Client: The target is NinB protein, with this sequence: MSKKVLTVTNVQYLMPQVGKAIRDILKQGKNVVVEFKEHKAKRSLAQNRLLWVWNQEIANHFREHFGQENSSEDVHEVFVRKKFGVKVIQAGNEEPIIVRKRTRKLNTKEFCEYLNWMEQYCAEYLELMLPQPDDLYHLAMYGEANNVAH

The starting minibinder is: NPFLRELRAVEREVRALVAEYPRMNAQEQRILRLVRRYSAWLRRGIARGERMTDPGIRAAWAQKLELGTRLLRRVYRRLRRVIEERVARGGPR

In silico complex, binder last:
Amino acid sequence: MSKKVLTVTNVQYLMPQVGKAIRDILKQGKNVVVEFKEHKAKRSLAQNRLLWVWNQEIANHFREHFGQENSSEDVHEVFVRKKFGVKVIQAGNEEPIIVRKRTRKLNTKEFCEYLNWMEQYCAEYLELMLPQPDDLYHLAMYGEANNVAH
Amino acid sequence: NPFLRELRAVEREVRALVAEYPRMNAQEQRILRLVRRYSAWLRRGIARGERMTDPGIRAAWAQKLELGTRLLRRVYRRLRRVIEERVARGGPR
């Protein structure tokens, strides 16, 4: 299976290659399925994975130490709201619609800042030191897969 | 290593505290387990920092070790305070 990462700088040069690959398959009498999606860098995926590890750890902490039964998704909503607030959309004379910010709209720098803030908040206010899984934490926070000297 | 010196100091104080107050209740034992958990975290974190080669990353990691050190001291002080208040109210040593 072939994958191409297209950017604003390379799309003009790569699309002819994609077109040729498609035509070559069609010339064999075969049909082609084309799928495309937004490309996400490995660091961005690591940051999102670490976020959900941490949301679950916080949920476990609340259960263990405060007797609260919250899902990791509940923790996510609380922490995003605490850091970024909410947006209130007035719907005429109806009750306002509360819209929270989503972490998927953060670039990698902003996401890293959010993760750093979570770490500090948990240590300072919850007596919880969040885990730093090897490789995952390093990739999420620093962008390198391995920094161990040989 | 200042973090290792601080960790060793806390470990000595915990050993002395446990020897001085052998009859800790369930709450105090839960706090003691937190102290020991964060001591272990700090020990592992110090070793991890020693393996880091990039100076900028190592400096950023040192900030996390400082955060963990402050947390460890705060939890230890809470343990001591809870024990001493219970004993002051007539609880067993």
């Amino acid at each position: 299976m072939s994958k191409k990462v297209l950017t604003v700088t390379n799309v003009q040069y790569l699309m002819p290659q994609v077109g040729k690959a498609i035509r070559d398959i069609l010339k064999q009498g075969k049909n082609v399925v084309v799928e495309f999606k937004e490309h996400k860098a490995k660091r961005s995926l690591a940051q999102n994975r670490l976020l959900w590890v941490w949301n679950q750890e916080i949920a476990n902490h609340f259960r263990e130490h405060f007797g609260q039964e919250n899902s990791s998704e509940d923790v996510h909503e609380v922490f995003v709201r605490k850091k970024f607030g909410v947006k209130v959309i007035q719907a005429g004379n109806e009750e306002p619609i509360i819209v929270r910010k989503r972490t998927r709209k953060l670039n990698t720098k902003e996401f890293c800042e959010y993760l750093n803030w979570m770490e500090q908040y948990c240590a300072e206010y919850l007596e919880l030191m969040l885990p730093q899984p090897d490789d995952l934490y390093h990739l999420a926070m620093y962008g390198e897969a391995n920094n161990v000297a040989h | 290593n200042p973090f290792l010196r601080e960790l060793r100091a806390v470990e000595r104080e915990v050993r002395a505290l446990v020897a001085e107050y052998p009859r800790m209740n369930a709450q105090e034992q839960r706090i003691l387990r937190l102290v020991r958990r964060y001591s272990a975290w700090l020990r592992r974190g110090i070793a991890r920092g020693e393996r880091m080669t990039d100076p900028g990353i190592r400096a950023a990691w040192a900030q996390k070790l400082e955060l963990g050190t402050r947390l460890l001291r705060r939890v230890y002080r809470r343990l001591r305070r809870v024990i001493e208040e219970r004993v002051a109210r007539g609880g067993p040593r």

Consultant: The structures and binding changes discussed here all come from computed predictions, not measurements.

Client: The first trial is R48V+R74M. Binder Arg48 forms a salt bridge with target Asp134 and hydrogen-bonds to the Gln132 backbone, while binder Arg74 bonds to the target's Ala123 backbone. Should I expect binding to stay intact, or change?

Consultant: Expect a large change for the worse, so the starting design remains our baseline. Val48 only grazes target His138, and Met74 scarcely reaches target Ala123 and Glu127. Losing the arginines' polar bonds is the likely cost, though their shares can't be separated.

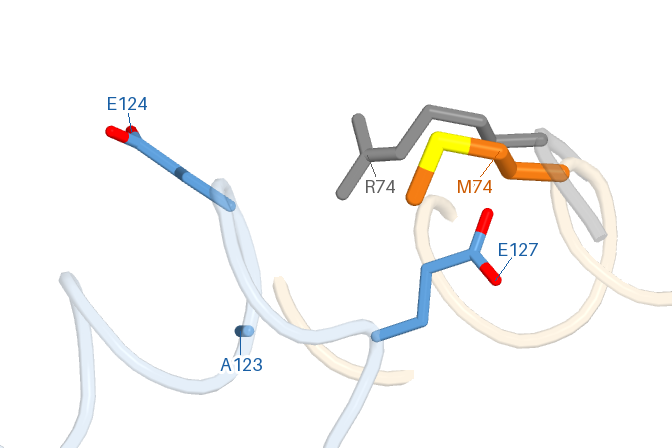
R74M is shown near target Ala123, Glu124 and Glu127, with the old side chain gray, the new one orange and target residues blue. Only one of the repeated predictions is pictured each time, with dashes for its possible hydrogen bonds; some don't hold up in repeat predictions, and the text doesn't count them.

Client: Trp41, in the binder's second helix, rests against target Met129 and Gln132 and hydrogen-bonds to the latter. Does W41R improve predicted affinity?

Consultant: No, predicted affinity drops sharply. No reliable bound arrangement emerges, so new contacts are unknown. A flexible, charged side chain is probably a poor cover for the target's greasy methionine.

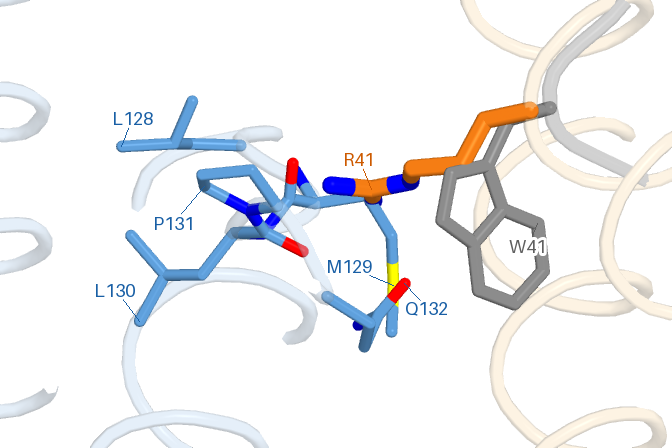
W41R is overlaid on the earlier pose, beside target residues Leu128 through Gln132.

Client: Binder Met52 sits in a loop and just brushes target Asn147. What is the predicted binding consequence of M52V?

Consultant: Decline. It is a large one, and the variant cannot be placed confidently on the target. That faint contact doesn't explain the result.

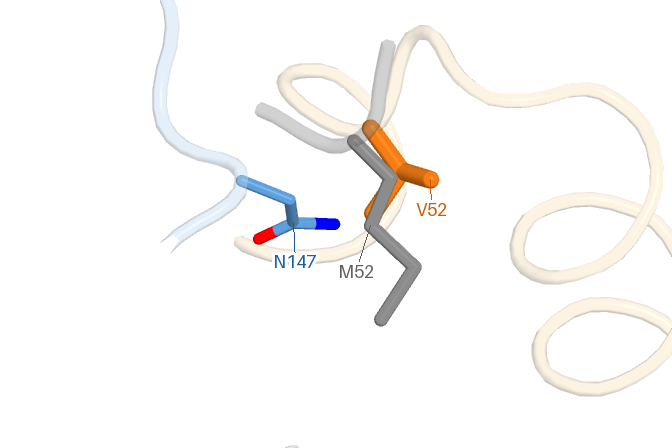
M52V is overlaid on the earlier pose, near target Asn147.

Client: Arg78, in the binder's third helix, forms a salt bridge with target Glu127. I need a binder at least as good as the baseline. Does R78V clear that bar?

Consultant: No, it is predicted to fall far short. Its position on the target is uncertain, but valine cannot pair with a carboxylate, which suggests the salt bridge is an important anchor.

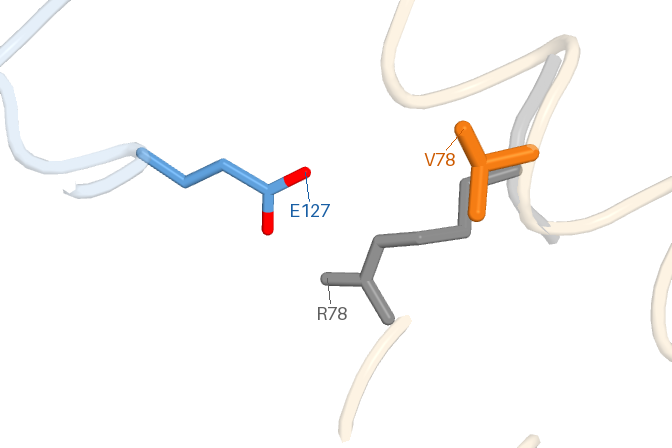
R78V is overlaid on the earlier pose, beside target Glu127.

Client: Say what W41V+R48N does to the interaction. It replaces the binder's tryptophan on target Met129 and Gln132, and its arginine on target Gln132 and Asp134.

Consultant: It loosens the modelled interaction. Val41 lies against target Met129 and Pro131, and Asn48 hydrogen-bonds to target Asp134. Binder Trp61 also loses its packing against target Gln132 and Tyr137. Less bulk and a missing charge pair could both contribute.

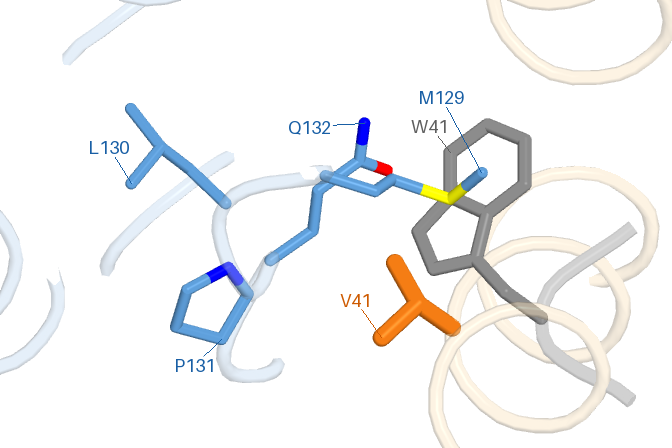
W41V is shown with target Met129, Leu130, Pro131 and Gln132.

Client: How does W41R+I57E affect recognition of the target? Along with the tryptophan covering target Met129, it replaces Ile57 in the binder's third helix, which contacts target His138 and Tyr142.

Consultant: Predicted recognition suffers badly, and there is no dependable pose to inspect. Both substitutions put charge at packing positions. W41R is already very damaging alone, so this says little about I57E.

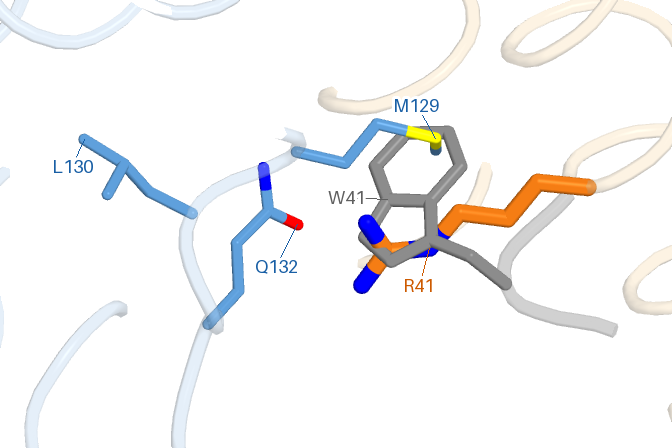
W41R is shown with target Met129, Leu130 and Gln132.

Client: Tyr38, in the binder's second helix, hydrogen-bonds to the target's Glu127 backbone and leans on its Met129. Should I expect Y38N to leave binding intact, or change it?

Consultant: Expect a change for the better, making Y38N the new baseline. Asn38 hardly touches those residues, but its neighbours engage. Binder Arg33 forms a salt bridge with target Glu64, and binder Arg37 pairs with target Glu57 and bonds to the Met129 backbone. The smaller side chain may let the helix settle where these arginines reach their partners.

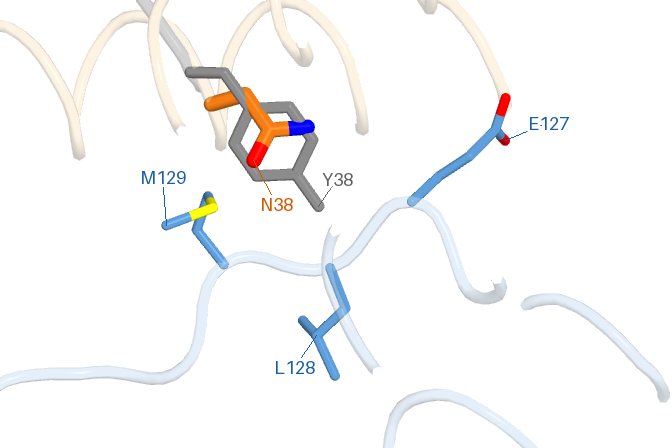
Y38N is shown with target Glu127, Leu128 and Met129.

Client: Val75, in the binder's third helix, sits against target Glu127. Does V75H improve predicted affinity over this baseline?

Consultant: No, computed affinity drops steeply. His75 keeps that contact and adds a hydrogen bond to the Glu127 backbone. However, binder Leu67 leaves target Met129, and binder Arg74 loses its bond to target Ala123. The larger ring probably disturbs the surrounding fit by more than one new bond can repay.

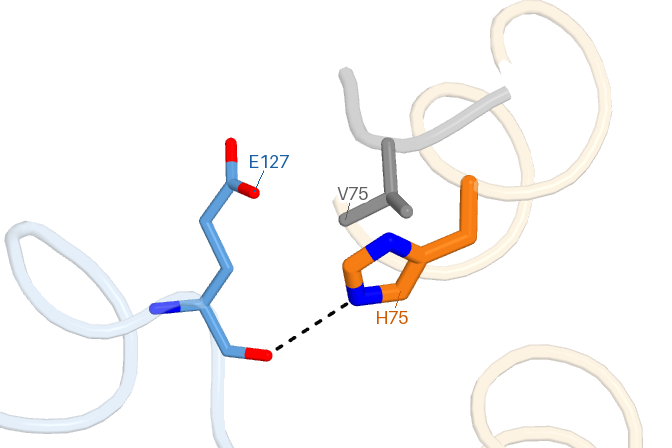
V75H is shown beside target Glu127.

Client: Binder Asn38 skims target Glu127 and Met129. Binder Trp41 covers target Met129 and Gln132, bonding to Gln132 and the Leu130 backbone. Give me a verdict on the predicted effect of N38F+W41I.

Consultant: None. The baseline stays. Phe38 spreads over target Glu127, Leu128 and Met129, while Ile41 keeps contact with Met129. Nonpolar packing may make up for the lost hydrogen bonds, although either substitution could be masking the other's effect.

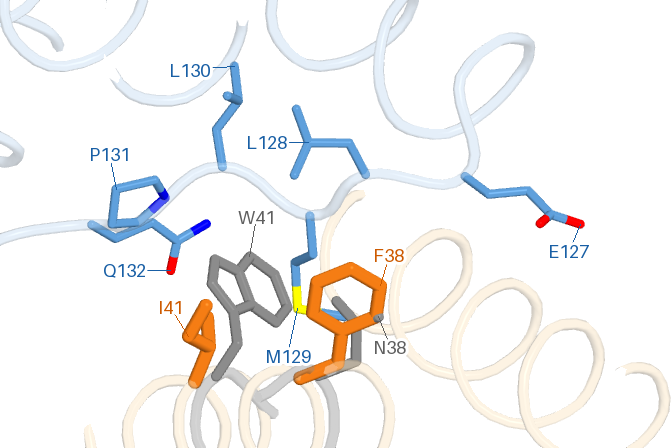
N38F+W41I is shown with target residues Glu127 through Gln132, the old binder overlaid on the new pose.

Client: W41D+R74Y removes those same tryptophan contacts, plus binder Arg74's bond to the target's Ala123 backbone. Does it at least match the baseline?

Consultant: No, predicted binding falls well short, with no trustworthy placement on the target. A short, charged aspartate seems ill suited to covering target Met129, but the tyrosine may share the blame.

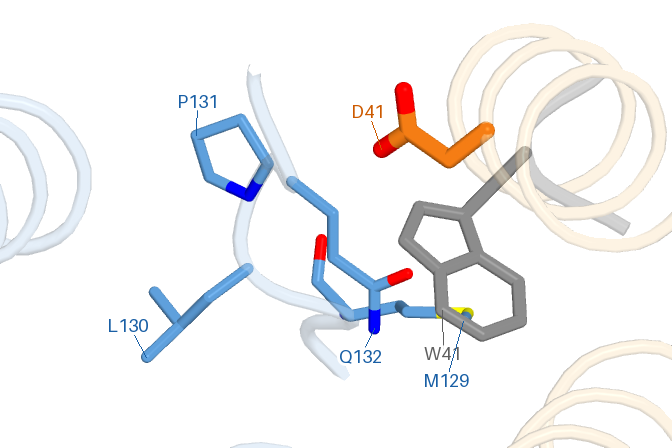
W41D is shown with target Met129, Leu130, Pro131 and Gln132.

Client: What does W41S alone do to the interaction, given the binder tryptophan's contacts with target Met129, Leu130 and Gln132?

Consultant: It greatly loosens the predicted interaction. Ser41 still touches target Met129, but the tryptophan's hydrogen bonds vanish. Binder Lys64, Leu67 and Leu71 also lose packing against target Glu119, Met129 and Leu128, respectively. Serine is probably too small and polar to support this patch, so being uncharged is not enough.

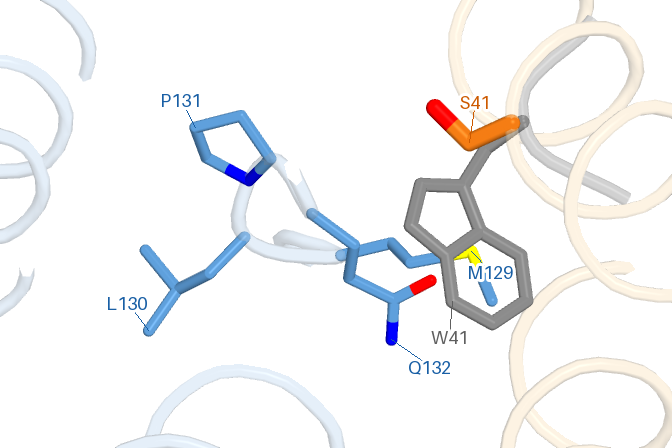
W41S is shown with target Met129, Leu130, Pro131 and Gln132.

Client: Help me understand how W41H+R48N affects recognition. It replaces that tryptophan again, along with the binder arginine that holds target Asp134 and the Gln132 backbone.

Consultant: Predicted recognition looks essentially the same, and the baseline is unchanged. His41 lies against target Met129 and Pro131 and bonds to the Met129 backbone. Asn48 keeps the backbone bond to target Gln132 and touches Asp134 without a salt bridge. Binder Asn38 gains bonds to the target backbone at Glu127 and Met129. Histidine's ring plausibly supplies coverage that serine cannot.

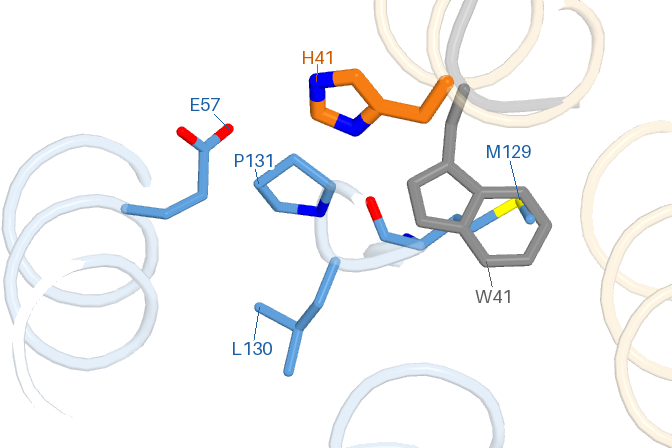
W41H is shown with target Glu57, Met129, Leu130 and Pro131, the old binder overlaid on the new pose.

Client: Arg30, in the binder's second helix, lightly contacts target Glu64 and His65, and binder Arg74 bonds to the target's Ala123 backbone. Should I expect R30K+R74L to change binding?

Consultant: Yes, expect it to worsen. Lys30 gains a hydrogen bond to the target's Glu64 backbone, while Leu74 merely grazes target Glu127. Losing the Ala123 bond is a plausible cause, as in the first trial, but neither trial isolates Arg74.

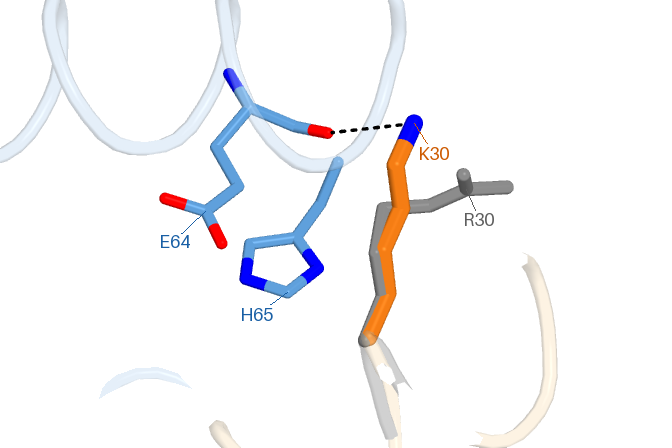
R30K is shown with target Glu64 and His65, the old binder overlaid on the new pose.

Client: Binder Trp41 covers target Met129 and Gln132, and Trp61, in the binder's third helix, meets target Gln132 and Tyr137. Does W41L+W61H improve predicted affinity?

Consultant: Yes, predicted affinity improves, and both substitutions join Y38N in the baseline. Leu41 nestles against target Met129 and Pro131, while His61 only brushes target Gln132 and Tyr142. Binder Asn38 now rests on target Met129 and bonds to the backbone there and at Glu127. Leucine may fit this nonpolar patch while letting the helix sit closer, though neither substitution can take the credit alone.

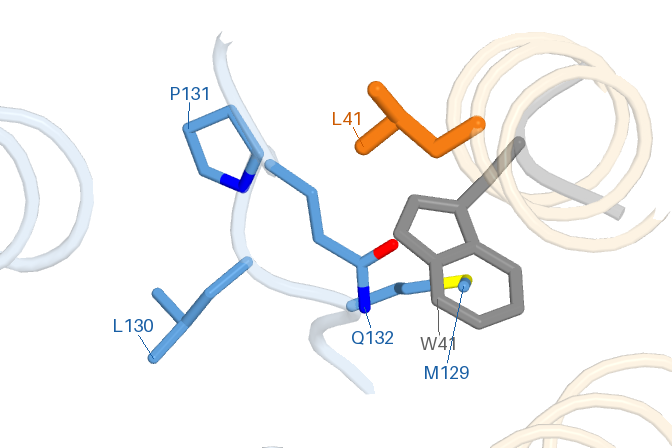
W41L is shown with target Met129, Leu130, Pro131 and Gln132.

Client: N38I replaces the binder asparagine now bonded to target Glu127 and Met129. What is the predicted binding consequence?

Consultant: None. The baseline keeps Asn38. Ile38 contacts target Met129 without the two backbone bonds, and binder Arg37 loses its own bond to Met129. Hydrophobic contact may compensate, or those bonds may contribute little.

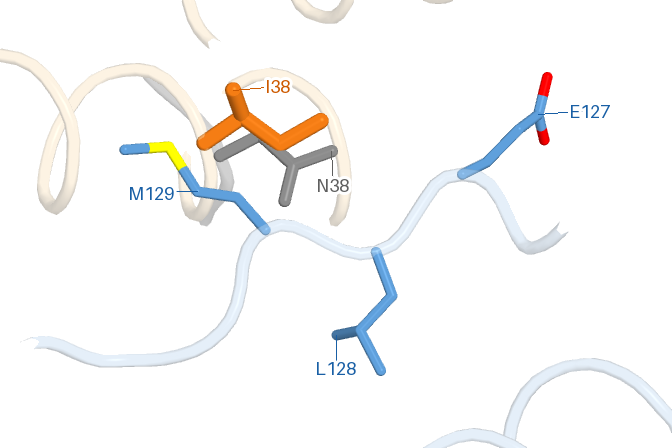
N38I is shown with target Glu127, Leu128 and Met129.

Client: Leu34, in the binder's second helix, touches target His61 and His65. Leu71, in its third, lies among target Ala123, Glu127 and Met129. Is L34M+L71K at least as good as the baseline?

Consultant: No, it is predicted to fall far short. The binder shifts, with Met34 meeting target Glu124 and Tyr125, and Lys71 forming a salt bridge with that glutamate. Binder Arg33 and Arg37 give up their bridges to target Glu64 and Glu57. A charge at a packing position may drive the move, although L34M could contribute.

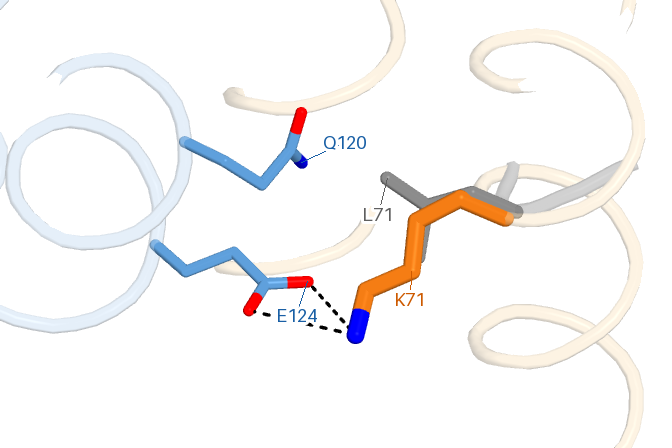
L71K is shown with target Gln120 and Glu124, the old binder overlaid on the new pose.

Client: Which design ranks best overall?

Consultant: The one carrying Y38N+W41L+W61H. Its interface is confidently modelled, and its predicted binding is far better than the starting design's. Its sequence is: NPFLRELRAVEREVRALVAEYPRMNAQEQRILRLVRRNSALLRRGIARGERMTDPGIRAAHAQKLELGTRLLRRVYRRLRRVIEERVARGGPR

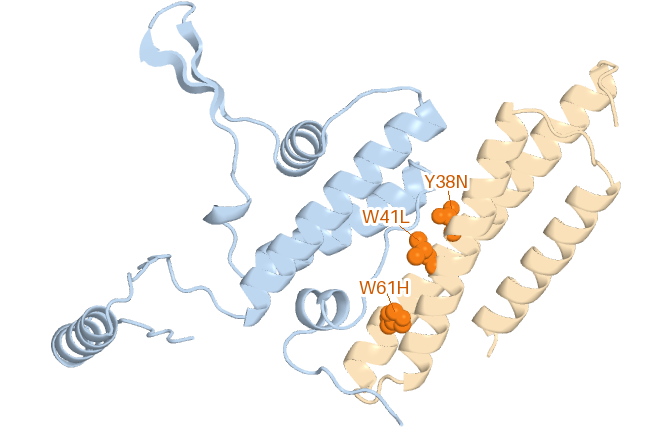
The final complex is shown with the target pale blue, the binder pale orange and side chains that differ from the start as orange spheres.

Client: What does this target want from a binder?

Consultant: The predictions favor nonpolar cover around target Met129, supplied by binder Leu41, Leu42 and Leu71. Binder position 41 appears to need an uncharged side chain of reasonable bulk. Leucine features in the best design, and isoleucine and histidine hold level with tryptophan when paired with other substitutions. Binder position 38 is more forgiving, with asparagine ahead of tyrosine and isoleucine matching asparagine.

Around that patch, they favor positive side chains facing the target's acids. Binder Arg78 with target Glu127 has the most direct support. Binder Arg33, Arg37, Arg48 and Lys64 pair with target Glu64, Glu57, Asp134 and Glu119, respectively, although asparagine can replace Arg48 alongside W41H. Binder Arg74's backbone bond also looks worth keeping.

On the binder, the predictions argue against charge or a very small residue at 41, histidine at 75, valine at 52 or 78 and, less certainly, lysine at 71. They favor preserving the overall fit above adding a hydrogen bond or salt bridge that disturbs it.